Student: What kind of surface does this antibody Fv cover?

Tutor: It covers a patch of helices and loops on a histidine kinase from Alphaproteobacteria, where aromatic rings and prolines lie among glutamates. The structures and binding effects we discuss are computed, not measured, and may be mistaken.

Student: Here is the target: MYVTVHIVEDDFGVSDALSILVEGMGHEAVVYPDAESFFEGEPPVSGDLVIVDLGLPGVSGAQVVRWLGEFRDPPKVIVISGQPGNRLREMLSGINPFAFLRKPLSEEELAPYL

And the starting Fv, numbered sequentially along each chain: VH: EVQLVQSGAEVKKPGSSVKVSCKASGYTFSEGFMHWVRQAPGQGLEWIGEILPGFGFIKYNQKFKDRATLTVDKSTSTAYMELSSLRSEDTAVYYCARILFLEPPRRLDVWGQGTLVTVSS VL: DIQMTQSPSSVSASVGDRVTITCKASQSIGNYLAWYQQKPGKSPKLLIYKGGNLASGVPSRFSDSGSGTDFTLTISSLQPEDFATYFCQQTSSSPFTFGGGTKVEIK

Backbone model:
């Protein structure tokens, strides 16, 4: 099934790598360098996936995940981070993502969610 | 049944401020942007700004940036628009209207009934 | 800011007439345009949004055409309930500006 993967990530190297990976798996990738761009972009539709980096400038990735989780029919959200494990517990406090994955991602890690 | 119910008409003196409320019901308040639009008597519509509940995401029309303040109270599902340093040309009907984030494409599909603000000496 | 120029400012028409209203943007807005109907003393009502989509409950006699800078709202056969003022709005970039309005009056 063809879907669009919405990638909210400020690091170009990471977002470019994710775009290549997602497109190599047969899906469309759309990149947003920050949460504001995501708010004003074309929103996800049914079946789409949202990948959010926790370390966003400005509005944090945790805030984005929490906000999307308040929806009646929320999109599937995968959280990504390059942070050490002890900091992850603090950053994940109060949010309930569909999945959490550590950077860098592989096709094997992402494939079960597509 | 989605509704936006606004506060009542106000009469203000030049130099004062007004705060118009917009209470939302029938949908999850955080799912949408709240926009503010005004219409002077016999005139067209003018966009004031937008706010996303629960965030610090606010955008203003630059014309109003120094005088308008948009806020929300999530606990009461109410949006507010405050306009300061009022002048007679601010006499208008002020509307709130919403856009849902996950309902593409963007459209102001539900409007409040309007609040007449009259500025006179 | 994107300027929206709407014409005509008013039109006199009879029931059954075909009415066209134009809206011109000062720069390209793609297809990010909305149309609203407003009756006296009432709030605006959405008619058409991005991509020519009819809002819920809007009859099929309403349509639009255009992209880029030049857009047209058409009422194919005017009905008594269609006498109102019509506004376009660009939804491409903030501030989300409106056209000046077109009043459709009974002839």

What happens with heavy-chain F55L/F57L, in CDR-H2?

Tutor: Predicted affinity falls. Heavy-chain F55 rests against target F39, V59, Q63 and W67, and heavy-chain F57 against target E36, F39 and E40. Leucines may fit less well, but the variant cannot be placed reliably, and neither change can be blamed alone. The starting Fv remains the template, our best design so far.

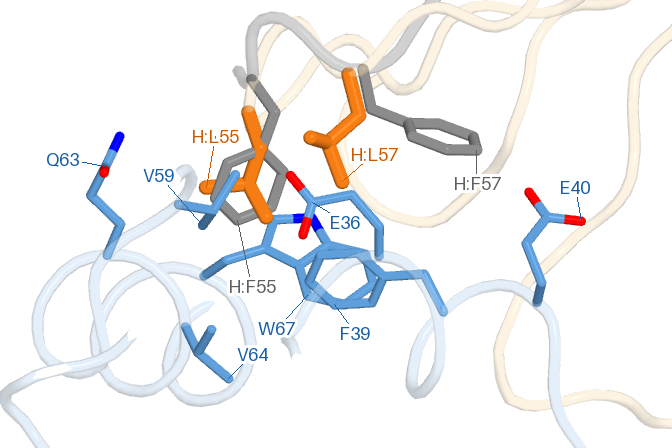
Heavy-chain F55L/F57L near target E36, F39, E40 and W67, with old side chains gray, new ones orange and target residues blue. Each close-up shows one of several predicted models, with close polar atoms joined by dashes; the text goes by what most predictions agree on, which may be fewer bonds.

Student: What about heavy-chain S30T, in CDR-H1?

Tutor: It is predicted to weaken binding. The serine hydrogen-bonds to target E70 and, through its backbone, to target W67. Threonine's extra methyl might disturb this arrangement, though its position is uncertain.

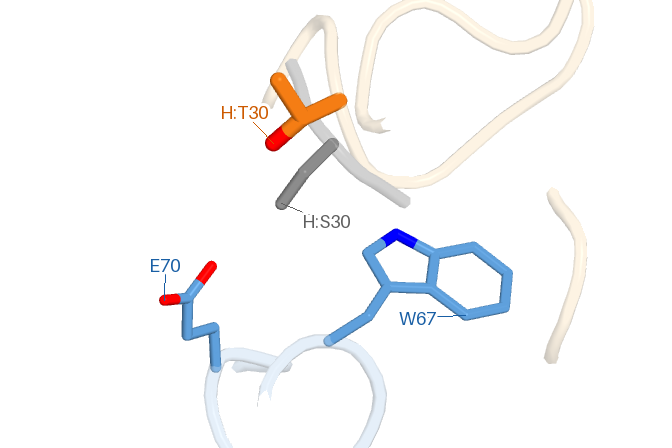
Heavy-chain S30T beside target W67 and E70.

Student: And its neighbor, heavy-chain E31I?

Tutor: Computed binding goes down. The glutamate lies against target F71 and hydrogen-bonds to the backbone of target R72. There is no dependable structure for the variant, but an isoleucine side chain cannot supply that bond.

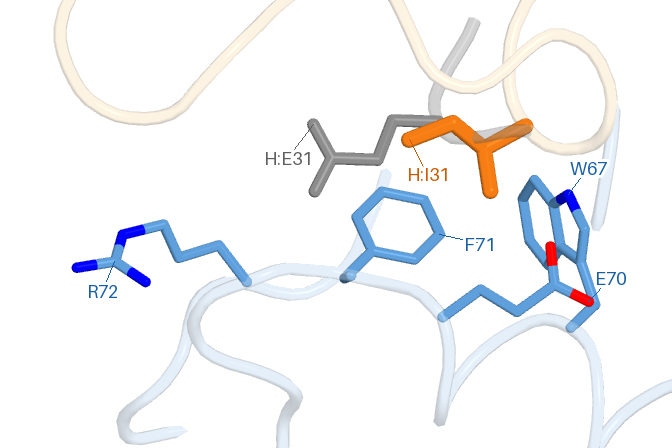
Heavy-chain E31I with target W67, E70, F71 and R72.

Student: Suppose both positions change, as heavy-chain S30R/E31K?

Tutor: The pair is predicted to diminish binding, so the template stays. Long, positive side chains replace the partners of target E70 and R72. Repulsion from that arginine is plausible, but the new contacts are unresolved.

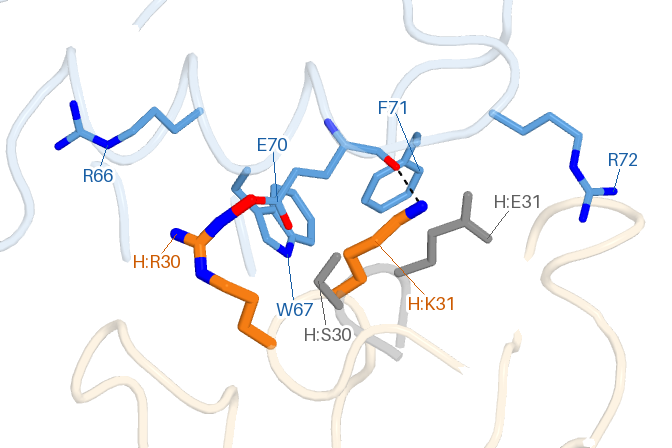
Heavy-chain S30R/E31K near target R66, W67, E70 and R72.

Student: How does heavy-chain G32A/P53V fare?

Tutor: Predicted affinity rises sharply, and this design becomes the template. Neither position, in CDR-H1 and CDR-H2 respectively, steadily touches the target before or after. Heavy-chain P104 gains contact with target V45, while heavy-chain S30 loses its hydrogen bonds and heavy-chain K59 its packing against target E40. Those shifts don't explain the gain. Replacing glycine and proline alters backbone preferences, so the loops may settle differently, through either change or both.

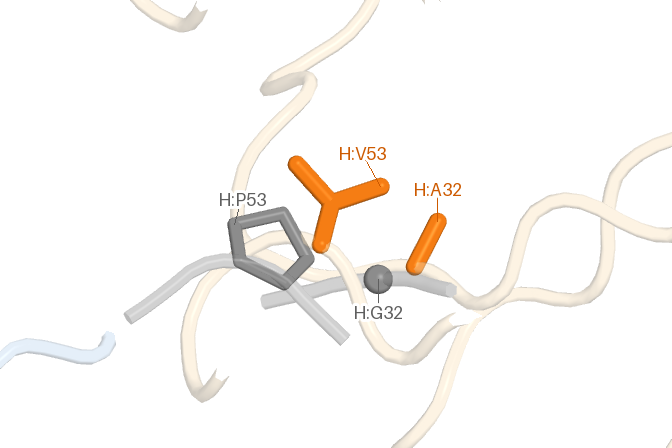
A close view of heavy-chain G32A/P53V.

Student: What does heavy-chain L102I do, in CDR-H3?

Tutor: It is predicted to weaken binding greatly. Leucine nestles against target P44 and F71. Isoleucine branches closer to the backbone and may fit poorly, although the variant's placement is unclear.

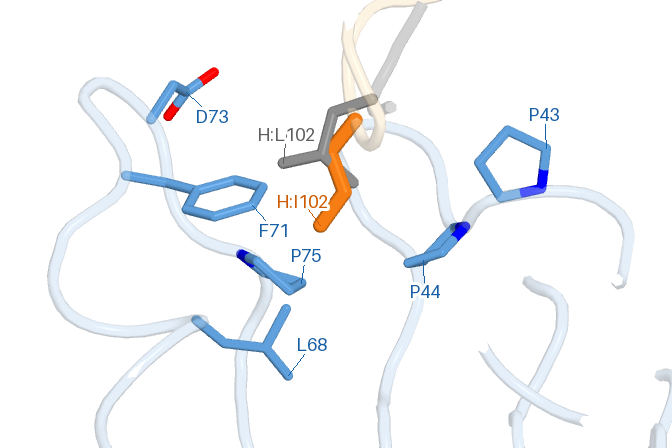
Heavy-chain L102I among target P43, P44, F71 and P75.

Student: And heavy-chain S30T on the present template?

Tutor: This time computed binding goes up, and the change is kept. Serine and threonine both only graze target W67, so the contacts offer no explanation. Perhaps, with the serine's hydrogen bonds already gone, the methyl has nothing to disrupt. A change's effect can depend on its background.

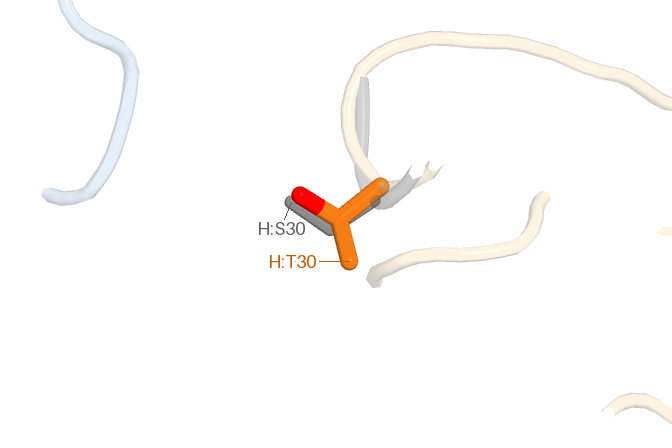
A close view of heavy-chain S30T.

Student: What comes of heavy-chain F55Y?

Tutor: Predicted affinity falls steeply. Phenylalanine sits among target F39, V59, Q63 and W67, a mostly nonpolar site. Burying an added hydroxyl there could be costly, though no trustworthy pose confirms it.

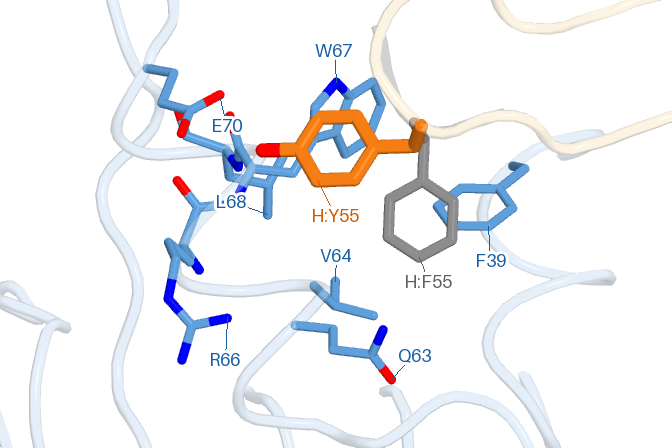
Heavy-chain F55Y laid onto the earlier design's pose, near target F39, Q63, V64 and W67.

Student: How about heavy-chain P104D, in CDR-H3?

Tutor: That is predicted to diminish binding. Proline touches target P43 and V45, whereas aspartate finds no lasting partner. Heavy-chain R106 also loses its hydrogen bond to the backbone of target F39. Proline probably provides both a nonpolar surface and a brace for the loop.

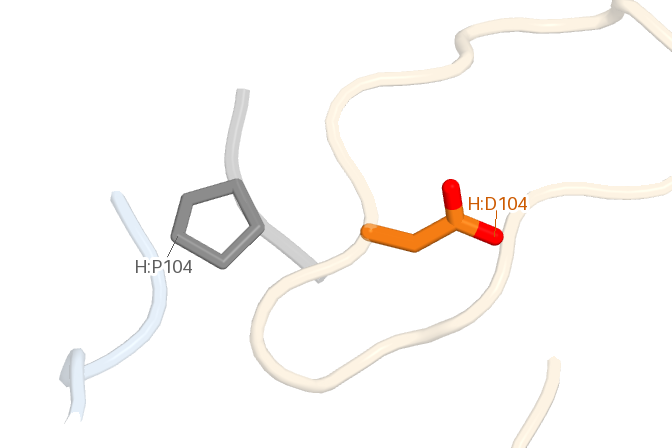
Heavy-chain P104D, with the old binder laid onto the new pose.

Student: And heavy-chain E31Q?

Tutor: Computed binding goes down. In the template, glutamate forms a salt bridge with target R72 besides bonding to its backbone. Glutamine still leans on target F71 but bonds to the backbone of target E70 instead. Heavy-chain T30 gains a backbone bond to target W67, while heavy-chain T28 loses its bond to target R72. The negative charge seems to matter, consistent with the isoleucine and lysine designs.

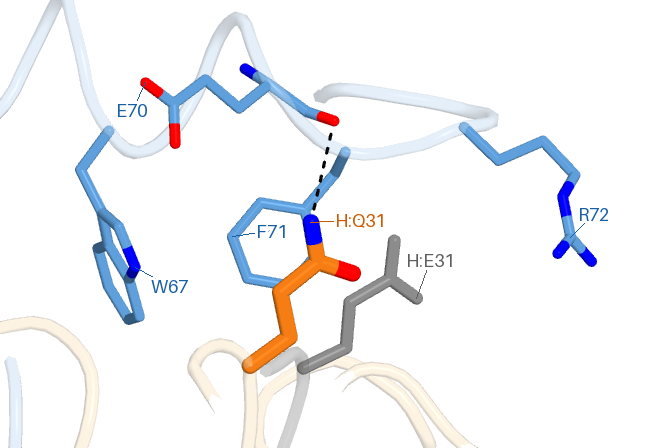
Heavy-chain E31Q beside target E70, F71 and R72.

Student: What about heavy-chain F55K/R106Q?

Tutor: Together they are predicted to weaken binding severely, and the template stands. Lysine brings charge to the site by target F39 and W67. Glutamine replaces a CDR-H3 arginine that touches target P43 and hydrogen-bonds to the backbone of target F39 and G41. Either could be responsible, and the resulting geometry is uncertain.

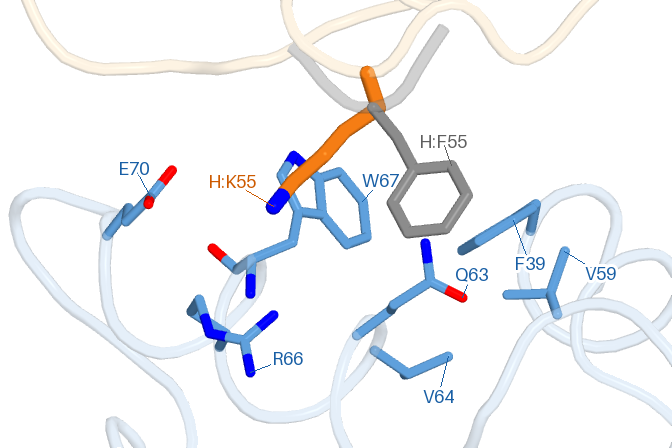
Heavy-chain F55K laid onto the earlier design's pose, near target F39, V59, Q63 and W67.

Student: What follows from heavy-chain F57Y?

Tutor: It is predicted to boost binding, giving a new template. The ring still lies against target E36, F39 and E40, and now hydrogen-bonds to that last glutamate. Heavy-chain F55 also reaches target V64. This acidic edge apparently gives a hydroxyl the partner it may lack at heavy-chain position 55.

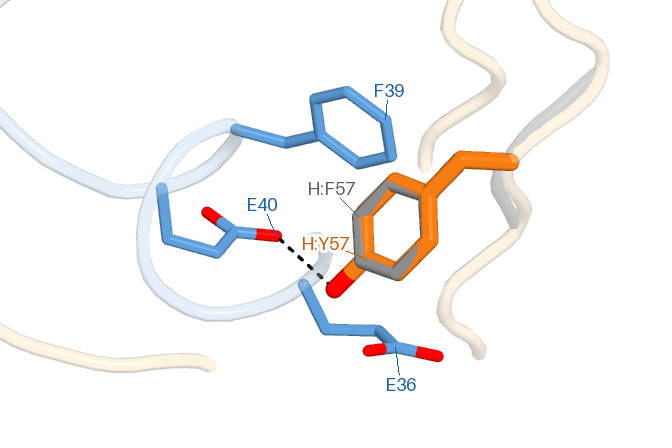
Heavy-chain F57Y with target E36, F39 and E40.

Student: How does heavy-chain L102I do on this template?

Tutor: Again predicted affinity falls sharply. Isoleucine keeps target P44 and F71 and adds target P75, while heavy-chain F101 gains target P44. The contacts therefore don't explain the loss; branching near the backbone may strain the loop.

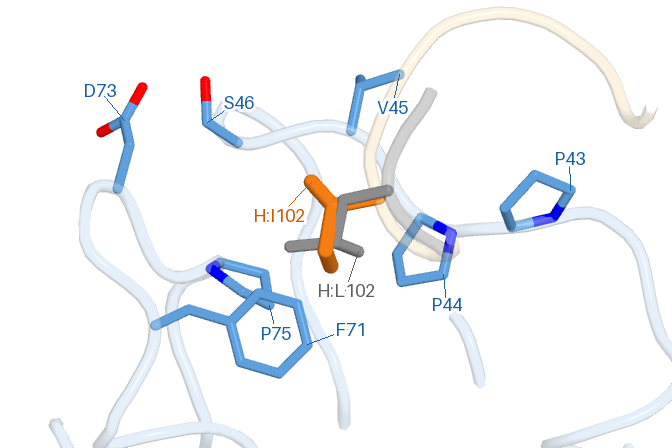
Heavy-chain L102I near target P44, F71, D73 and P75.

Student: And heavy-chain F55V?

Tutor: It is predicted to strengthen binding and joins the template. Valine keeps target F39 and W67, gives up packing against target V59, Q63 and V64, and hydrogen-bonds through its backbone to target Q63. Heavy-chain T30 gains a backbone bond to target W67, and heavy-chain L102 reaches target P75. A compact nonpolar side chain may let the loops seat better.

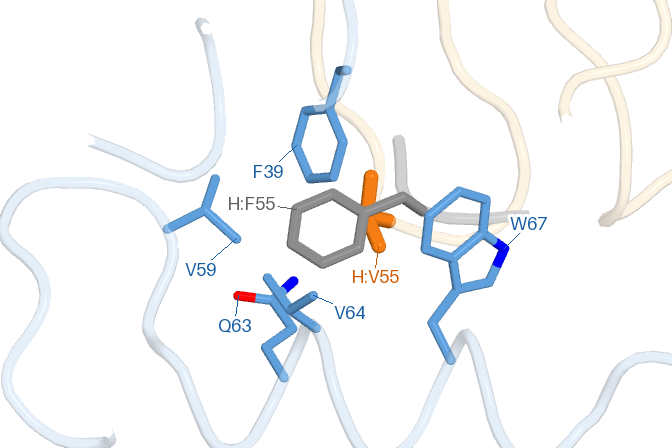
Heavy-chain F55V among target F39, V59, Q63, V64 and W67.

Student: What does heavy-chain K59F do, in CDR-H2?

Tutor: Computed binding goes down a long way, so lysine stays. It only brushes target E40, and the variant has no reliable placement, so contacts say little. Its charge might ease repulsion between that glutamate and nearby heavy-chain E50.

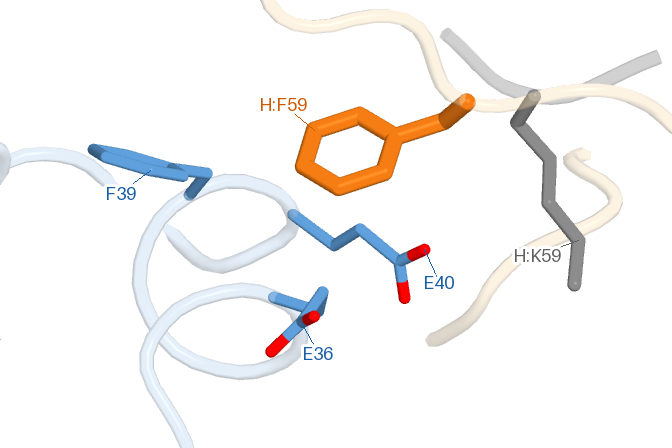
Heavy-chain K59F near target E36, F39 and E40.

Student: Which design is best overall?

Tutor: The one carrying heavy-chain S30T/G32A/P53V/F55V/F57Y. Its predicted binding is far stronger than the starting Fv's, and its interface is modelled with confidence.

Its sequence is: VH: EVQLVQSGAEVKKPGSSVKVSCKASGYTFTEAFMHWVRQAPGQGLEWIGEILVGVGYIKYNQKFKDRATLTVDKSTSTAYMELSSLRSEDTAVYYCARILFLEPPRRLDVWGQGTLVTVSS VL: DIQMTQSPSSVSASVGDRVTITCKASQSIGNYLAWYQQKPGKSPKLLIYKGGNLASGVPSRFSDSGSGTDFTLTISSLQPEDFATYFCQQTSSSPFTFGGGTKVEIK

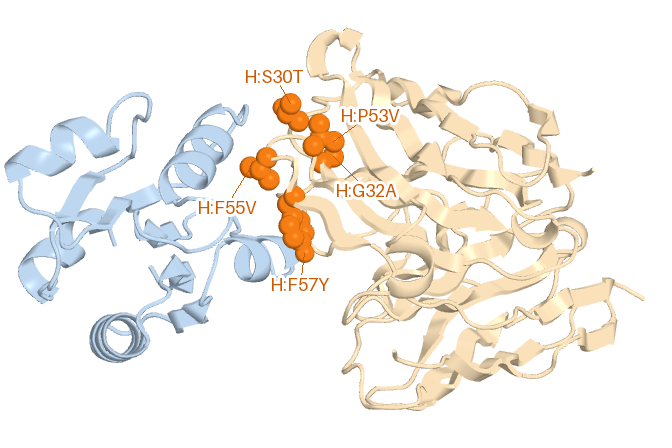
The final complex, with the target pale blue, the binder pale orange and side chains that differ from the start as orange spheres.

Student: So what does this target want from a binder?

Tutor: The predictions favor well-fitted nonpolar side chains over target F38, F39, W67 and F71, supplied by heavy-chain F33, L52, V55, F101 and L102, with heavy-chain P104 against target P43. Of these, heavy-chain F33, L52 and F101 are never varied, so their case rests on contacts alone.

Around that core they favor polar partners: heavy-chain E31 for target R72, heavy-chain Y57 for target E40, and lysine nearby at heavy-chain position 59. In the model, heavy-chain R106 holds the backbone of target F39 and G41, while light-chain Y32 and K50 engage target E42. Behind the contacts, the predictions favor heavy-chain A32 and V53 together, and heavy-chain T30 once that pair is present.

On the heavy chain, they argue against tyrosine and probably charge at 55, isoleucine at 102, aspartate at 104, phenylalanine at 59, and giving up the glutamate at 31.